# Mutational analysis of a nanobody designed against a nucleotidyltransferase domain-containing protein

Target sequence: MRRLLEAVGKEYRLEKAILFGSRARGDHLKHSDVDLLLVSDDFTGIPFPDRPSKLYRYWEGGLPLEMLCYTVSEFGKKKKMIGLVQDAVQEGISLI

Starting nanobody (VHH): EVQLVESGGGLVQAGGSLRLSCVASGIDVDDSNIAWYRQPPGNERDWVATIEDDRIVYADSVKGRFTVSRDNAKNTLYLQMNSLEPEDTATYYCWDSLNDIWGQGTLVTVSS

Predicted starting complex, target first:
């Protein structure tokens, strides 16, 4: 995890990095996904599905990684809506 | 249901101007995160400009020539394109990043 965030931080000005999902709650199974939410305005100009694609190369973990990548404005609006972003804000662990 | 419909595309001579419209329904453009993209023939979609709240950002290739604006009364975004070049030939799309919704596109052809 730390290596991923260091590599991403060289390319993107991260405002937030939040671990969420079962691993943030502590009710995960041994092989559960790692769920990560990243916030940066440097995602501007990248369509939503393509934002995580380059970042997966920095993941050295043996577990599946799920990344949600938002601009600051997108995050601010999504966190007010019922869904994964709101849950991440309420239950997640800030990594930066 | 969120929908975006682009219009205003057409044939224009190099050096000319054109204004594209993106009409939104199911969302309000003044509280939306919308971007303009373009897809040149036989190529991938390229980012053109983004409007998020009061932040407007342009791709370097269009800065100073293209301007994004809102008309909240018509729930419409505009892309004003000036000093058009043949390299601006593409299908232009608007995209709502919050809902991940694309419009159907409008074709712009810039002749030399």

The site comprised the target's helical residues D41, F48, P49, R51, S73, E74, K77 and K78, with loop residues T44 to P47 and T71. Initially, the nanobody's CDR1 faced S73 and K77, while CDR2 extended from these residues to D41, T44 and T71. CDR3 met P47, F48, E74, K77 and K78, and framework residues Y37 and W47 lay against the T44–P47 loop.

All structures and outcomes described here were computed, not measured. Mutations refer to the nanobody, numbered sequentially, and each variant was built from and compared with the best design so far.

## 1. S32->A + W95->Q

S32->A + W95->Q was predicted to be beneficial and was carried forward. CDR1 position 32 grazed target K77 both before and after. In CDR3, Q95 gave up the tryptophan's packing against target P47 and F48, and nanobody L98 lost a backbone hydrogen bond to target K78. These losses do not explain the gain, and neither mutation can be credited alone.

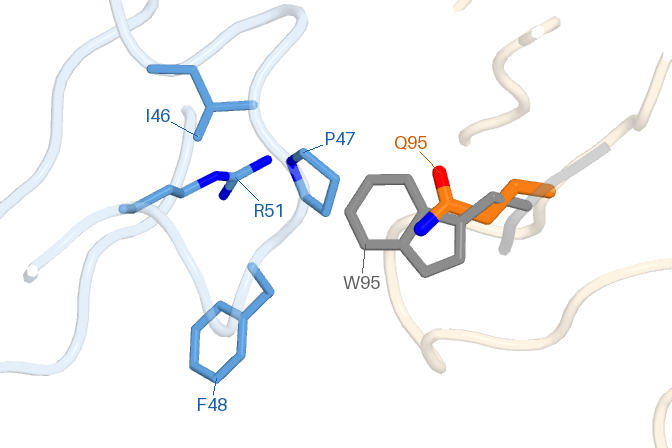
W95->Q near target I46, P47, F48 and R51, with the old side chain gray, the new one orange and target residues blue. The close-ups each come from a single predicted structure, whose polar contacts are dashed; the text goes by what most predictions agree on, which may be fewer bonds.

## 2. A32->D

A32->D made the modelled interaction much weaker. Aspartate, like alanine, only brushed target K77 and formed no salt bridge, while nanobody N33 stopped packing against that lysine. An uncompensated charge beside the nanobody's D31 may have unsettled CDR1.

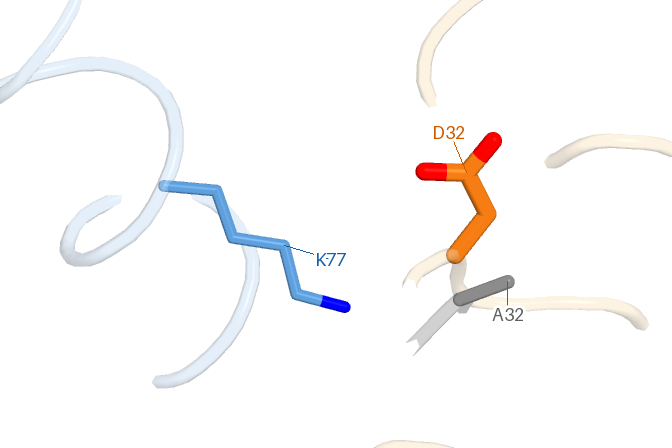
A32->D beside target K77.

## 3. D31->E + N33->Y

With D31->E + N33->Y, predicted binding was far weaker, and the nanobody could not be placed reliably. In CDR1, D31 had made a backbone hydrogen bond to target K77, and N33 had hydrogen-bonded to target S73 and K77. A bulky ring might not fit this polar arrangement, although its effect was not isolated.

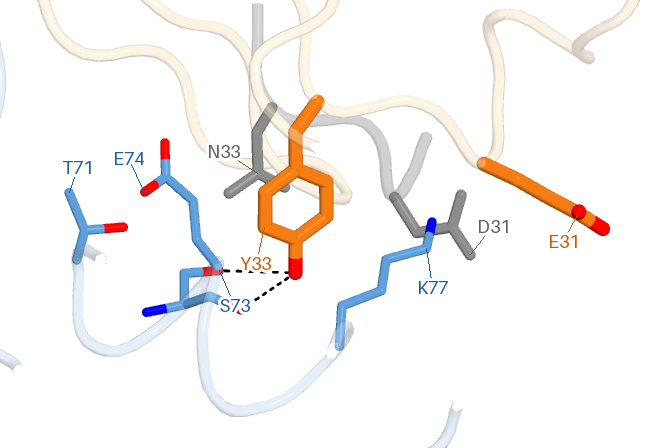
N33->Y and D31->E near target T71, S73, E74 and K77.

## 4. V57->L + D100->N

V57->L + D100->N was predicted to be deleterious. CDR2 position 57 remained in marginal contact with target T44, and N100 in CDR3 rested against target P49 as the aspartate had. Nanobody R55, however, lost its hydrogen bond to T44, a possible source of the decline.

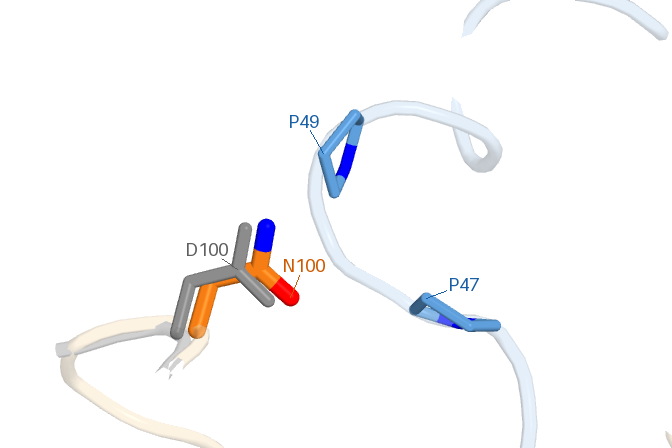
D100->N near target P47 and P49.

## 5. V57->L

V57->L alone weakened the modelled interaction. Leucine packed against target T44, which valine had only skimmed, but nanobody R55 lost its hydrogen bond to T44 and its packing against target D41. The bond from nanobody E52 to target T71 also disappeared. Both L57 variants lacked the R55–T44 bond, suggesting that leucine crowded the polar contacts of CDR2.

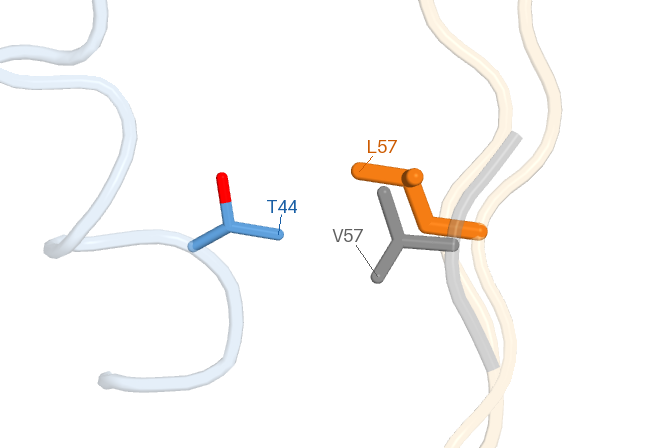
V57->L beside target T44.

## 6. D28->T + I34->L

Predicted binding was stronger with D28->T + I34->L, and both mutations were retained. Neither CDR1 position touched the target consistently, before or after. Removing a negative charge or repacking beneath the loop might have helped indirectly, but the contacts offer no explanation.

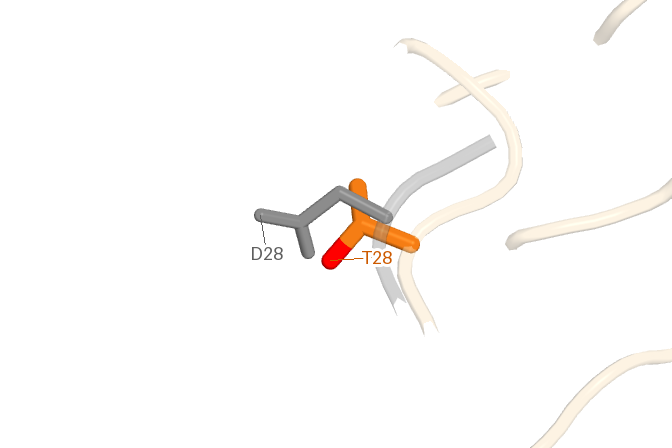
D28->T, with no target residue close enough to be drawn.

## 7. D31->E + E52->Y

D31->E + E52->Y was predicted to be strongly deleterious, leaving the binding mode uncertain. E52 in CDR2 had hydrogen-bonded to target T71 and lain against S73, despite the nearby negative charges of target D41 and E74. Tyrosine removed the like charge but may have been too large. Alternatively, E31 may have disturbed the backbone bond to target K77.

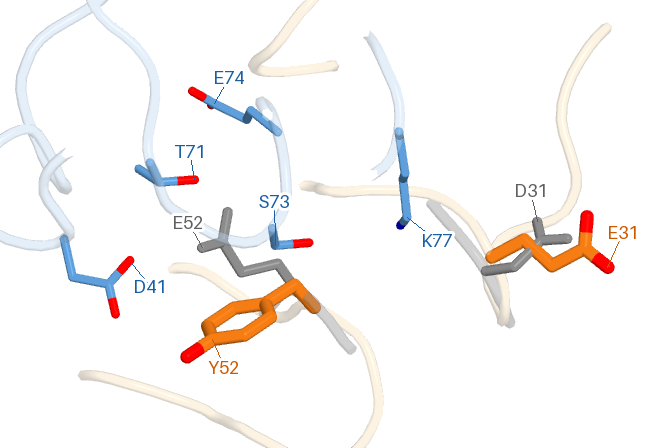
E52->Y and D31->E, overlaid on the earlier design's pose, near target D41, T71, S73, E74 and K77.

## 8. T50->E + L98->Y

The modelled interaction became much weaker with T50->E + L98->Y, and no dependable complex emerged. T50 in CDR2 had sat against target T44, and L98 in CDR3 against target E74, K77 and K78, whose long side chains can offer leucine a nonpolar surface. Either a longer, charged residue at 50 or a rigid ring at 98 could have spoiled the fit.

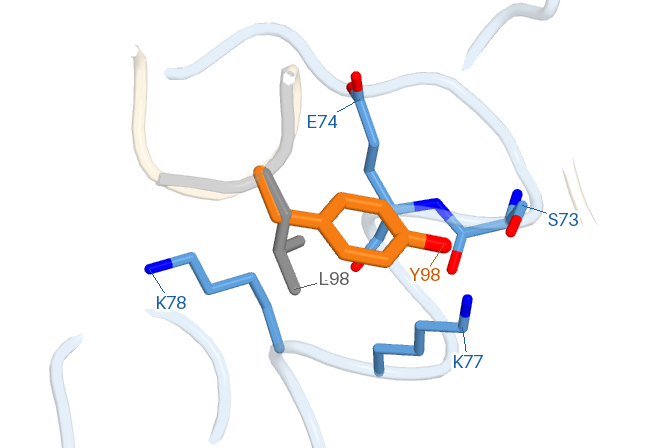
L98->Y, overlaid on the earlier design's pose, near target S73, E74, K77 and K78.

## 9. Q95->Y

Q95->Y strengthened predicted binding and joined the best design so far. Whereas glutamine had scarcely reached target P47, tyrosine packed against it and hydrogen-bonded to the backbone of target F48. Nanobody N33 also gained contact with target E74. Aromatic rings stack well on proline, and tyrosine probably suited this spot by combining a ring with a polar tip.

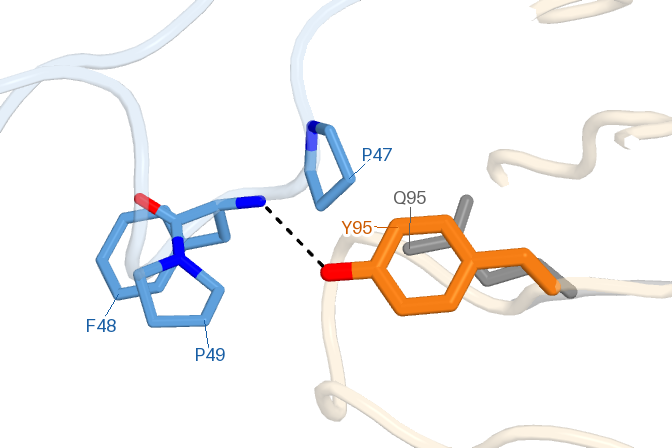
Q95->Y near target P47, F48 and P49.

## 10. E52->T + S97->R

For E52->T + S97->R, predicted binding was much weaker and the docking was unreliable. The pair replaced the residues that had hydrogen-bonded to target T71 and E74, respectively. Threonine may have been too short to reach T71. Arginine in CDR3 could in principle pair with E74, but would also bring bulk and positive charge near target R51.

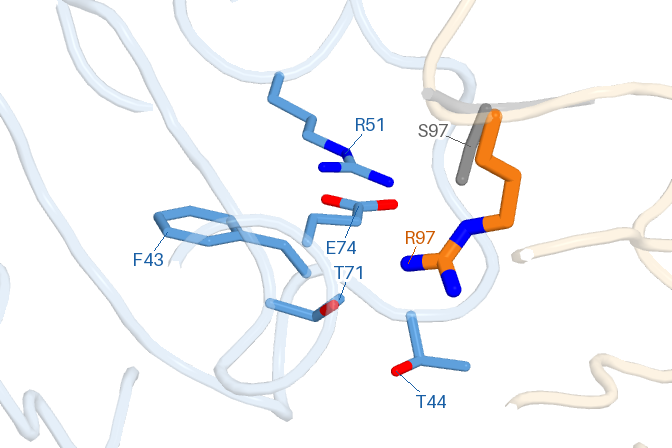
S97->R, overlaid on the earlier design's pose, near target F43, T44, R51, T71 and E74.

## 11. T50->L

T50->L was predicted to be highly deleterious. Leucine kept the threonine's contact with target T44, and nanobody Y37 even gained a hydrogen bond to the backbone of target G45. The contacts therefore do not account for the result, though a small side chain may fit best here.

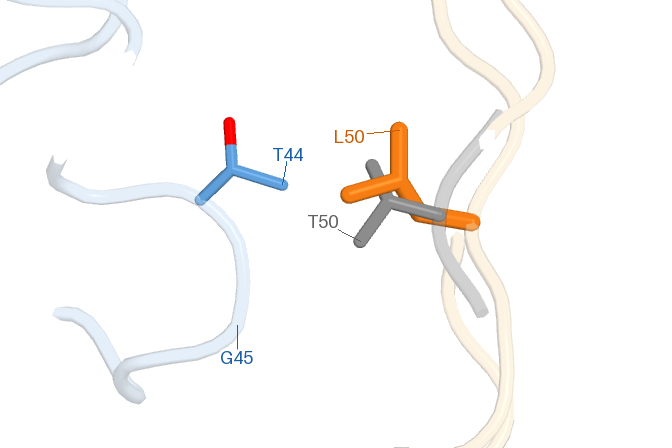
T50->L beside target T44 and G45.

## 12. V57->T + Y95->W

V57->T + Y95->W greatly weakened the modelled interaction. T57 made a faint contact with target T44, where valine had no stable one. W95 lay against target P47 and F48 but lacked the tyrosine's backbone hydrogen bond. Nanobody Y37, R55 and D100 lost packing against target G45, T44 and P49, respectively. The larger ring may have shifted the interface, but T57 could also have contributed.

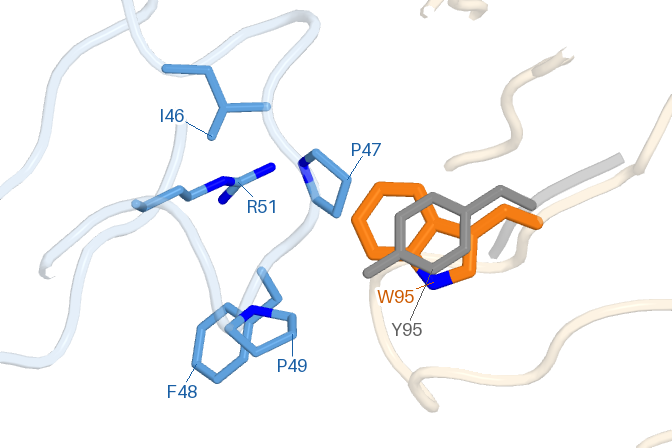
Y95->W near target I46, P47, F48, P49 and R51.

## 13. A32->L + R55->M

Predicted binding was weaker for A32->L + R55->M. R55 had formed a salt bridge with target D41 and hydrogen bonds to its backbone and to T44, whereas uncharged methionine made no lasting contact. L32 stayed at the fringe of target K77, and nanobody D31 lost its backbone bond to that lysine. Losing the arginine is a plausible cause, although it was not tested alone.

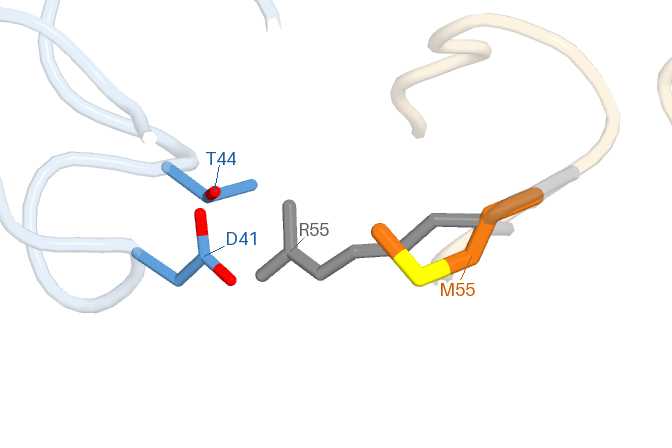
R55->M near target D41 and T44.

## 14. S97->V

S97->V made predicted binding far weaker. Serine's hydrogen bond to target E74 gave way to glancing contacts with target F48, R51 and E74, and nanobody R55 no longer packed against target T44. This charged surface appears to need a small hydrogen-bond donor, which valine cannot supply.

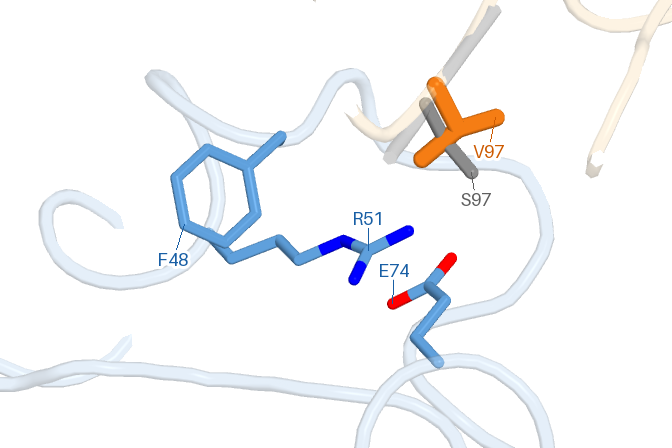
S97->V near target F48, R51 and E74.

## 15. A32->V + E52->L

A32->V + E52->L was predicted to be strongly deleterious. L52 lost the hydrogen bond to target T71 and only brushed S73, while V32 remained peripheral to target K77. Nanobody D31 and N33 lost their hydrogen bonds to K77, and Y37 its packing against target G45. As in the other variants at 52, removing the like charge brought no net benefit, though a second mutation always accompanied it.

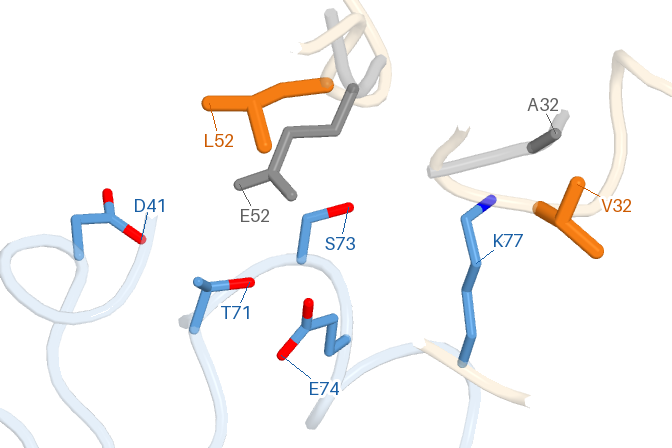
E52->L and A32->V near target D41, T71, S73, E74 and K77.

## 16. R55->G + Y95->F

With R55->G + Y95->F, the modelled interaction was far weaker and the nanobody's position was poorly defined. Glycine removed the side chain that had engaged target D41 and T44. Phenylalanine kept a ring but lacked the hydroxyl presumably bonded to the backbone of target F48. The two effects could not be separated.

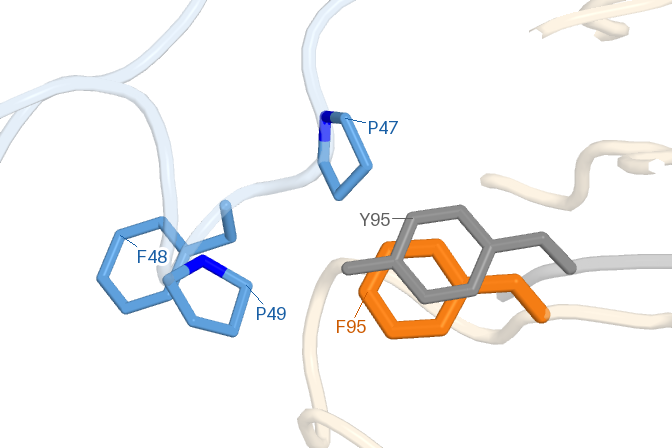
Y95->F near target P47, F48 and P49.

## 17. Y95->R

Y95->R sharply weakened predicted binding, and no trustworthy binding mode was found. A flexible cation was probably a poor substitute for the ring that had lain on target P47 and bonded to the F48 backbone, particularly with target R51 nearby.

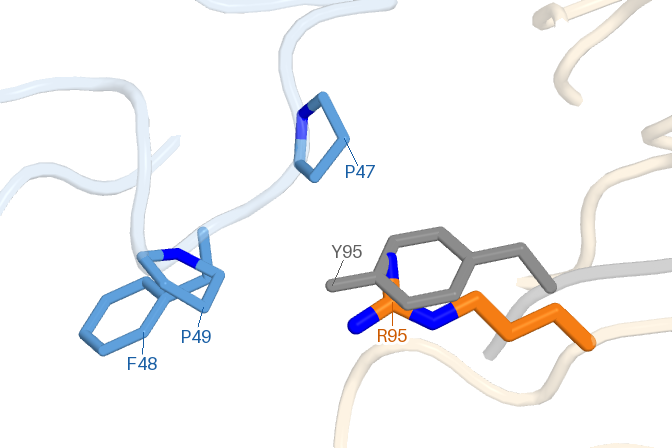
Y95->R near target P47, F48 and P49.

## Final design and preferences of the target

The best design overall was variant 9, carrying D28->T + S32->A + I34->L + W95->Y relative to the start. Its predicted binding was much stronger than the starting nanobody's, and its interface was modelled with confidence.

Final nanobody: EVQLVESGGGLVQAGGSLRLSCVASGITVDDANLAWYRQPPGNERDWVATIEDDRIVYADSVKGRFTVSRDNAKNTLYLQMNSLEPEDTATYYCYDSLNDIWGQGTLVTVSS

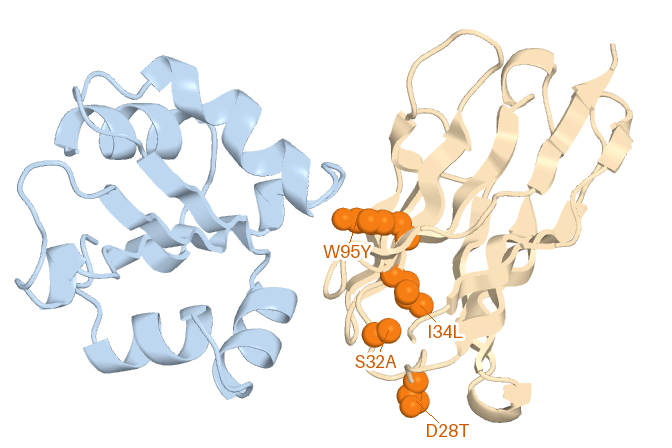
The final complex, with the target pale blue, the nanobody pale orange and side chains that differ from the start shown as orange spheres.

The predictions favored tyrosine at nanobody position 95, covering target P47 and hydrogen-bonding to the F48 backbone, and a small donor, serine, at 97 opposite target E74. Around these, nanobody Y37, W47, T50, D100 and W102 covered the target's T44–P49 stretch, and L98 lay against E74, K77 and K78.

The favored designs also kept a polar network: nanobody R55 with target D41 and T44, E52 with target T71, and D31, N33 and D53 with the target's S73/K77 patch. Support for these residues was less direct, since D53 was never varied and the others changed only in double mutants.

Single mutations argued against aspartate at 32, leucine at 50 or 57, arginine at 95 and valine at 97. Overall, the predictions favored compact side chains at 32, 50 and 57, and disfavored trading hydrogen bonds for nonpolar bulk.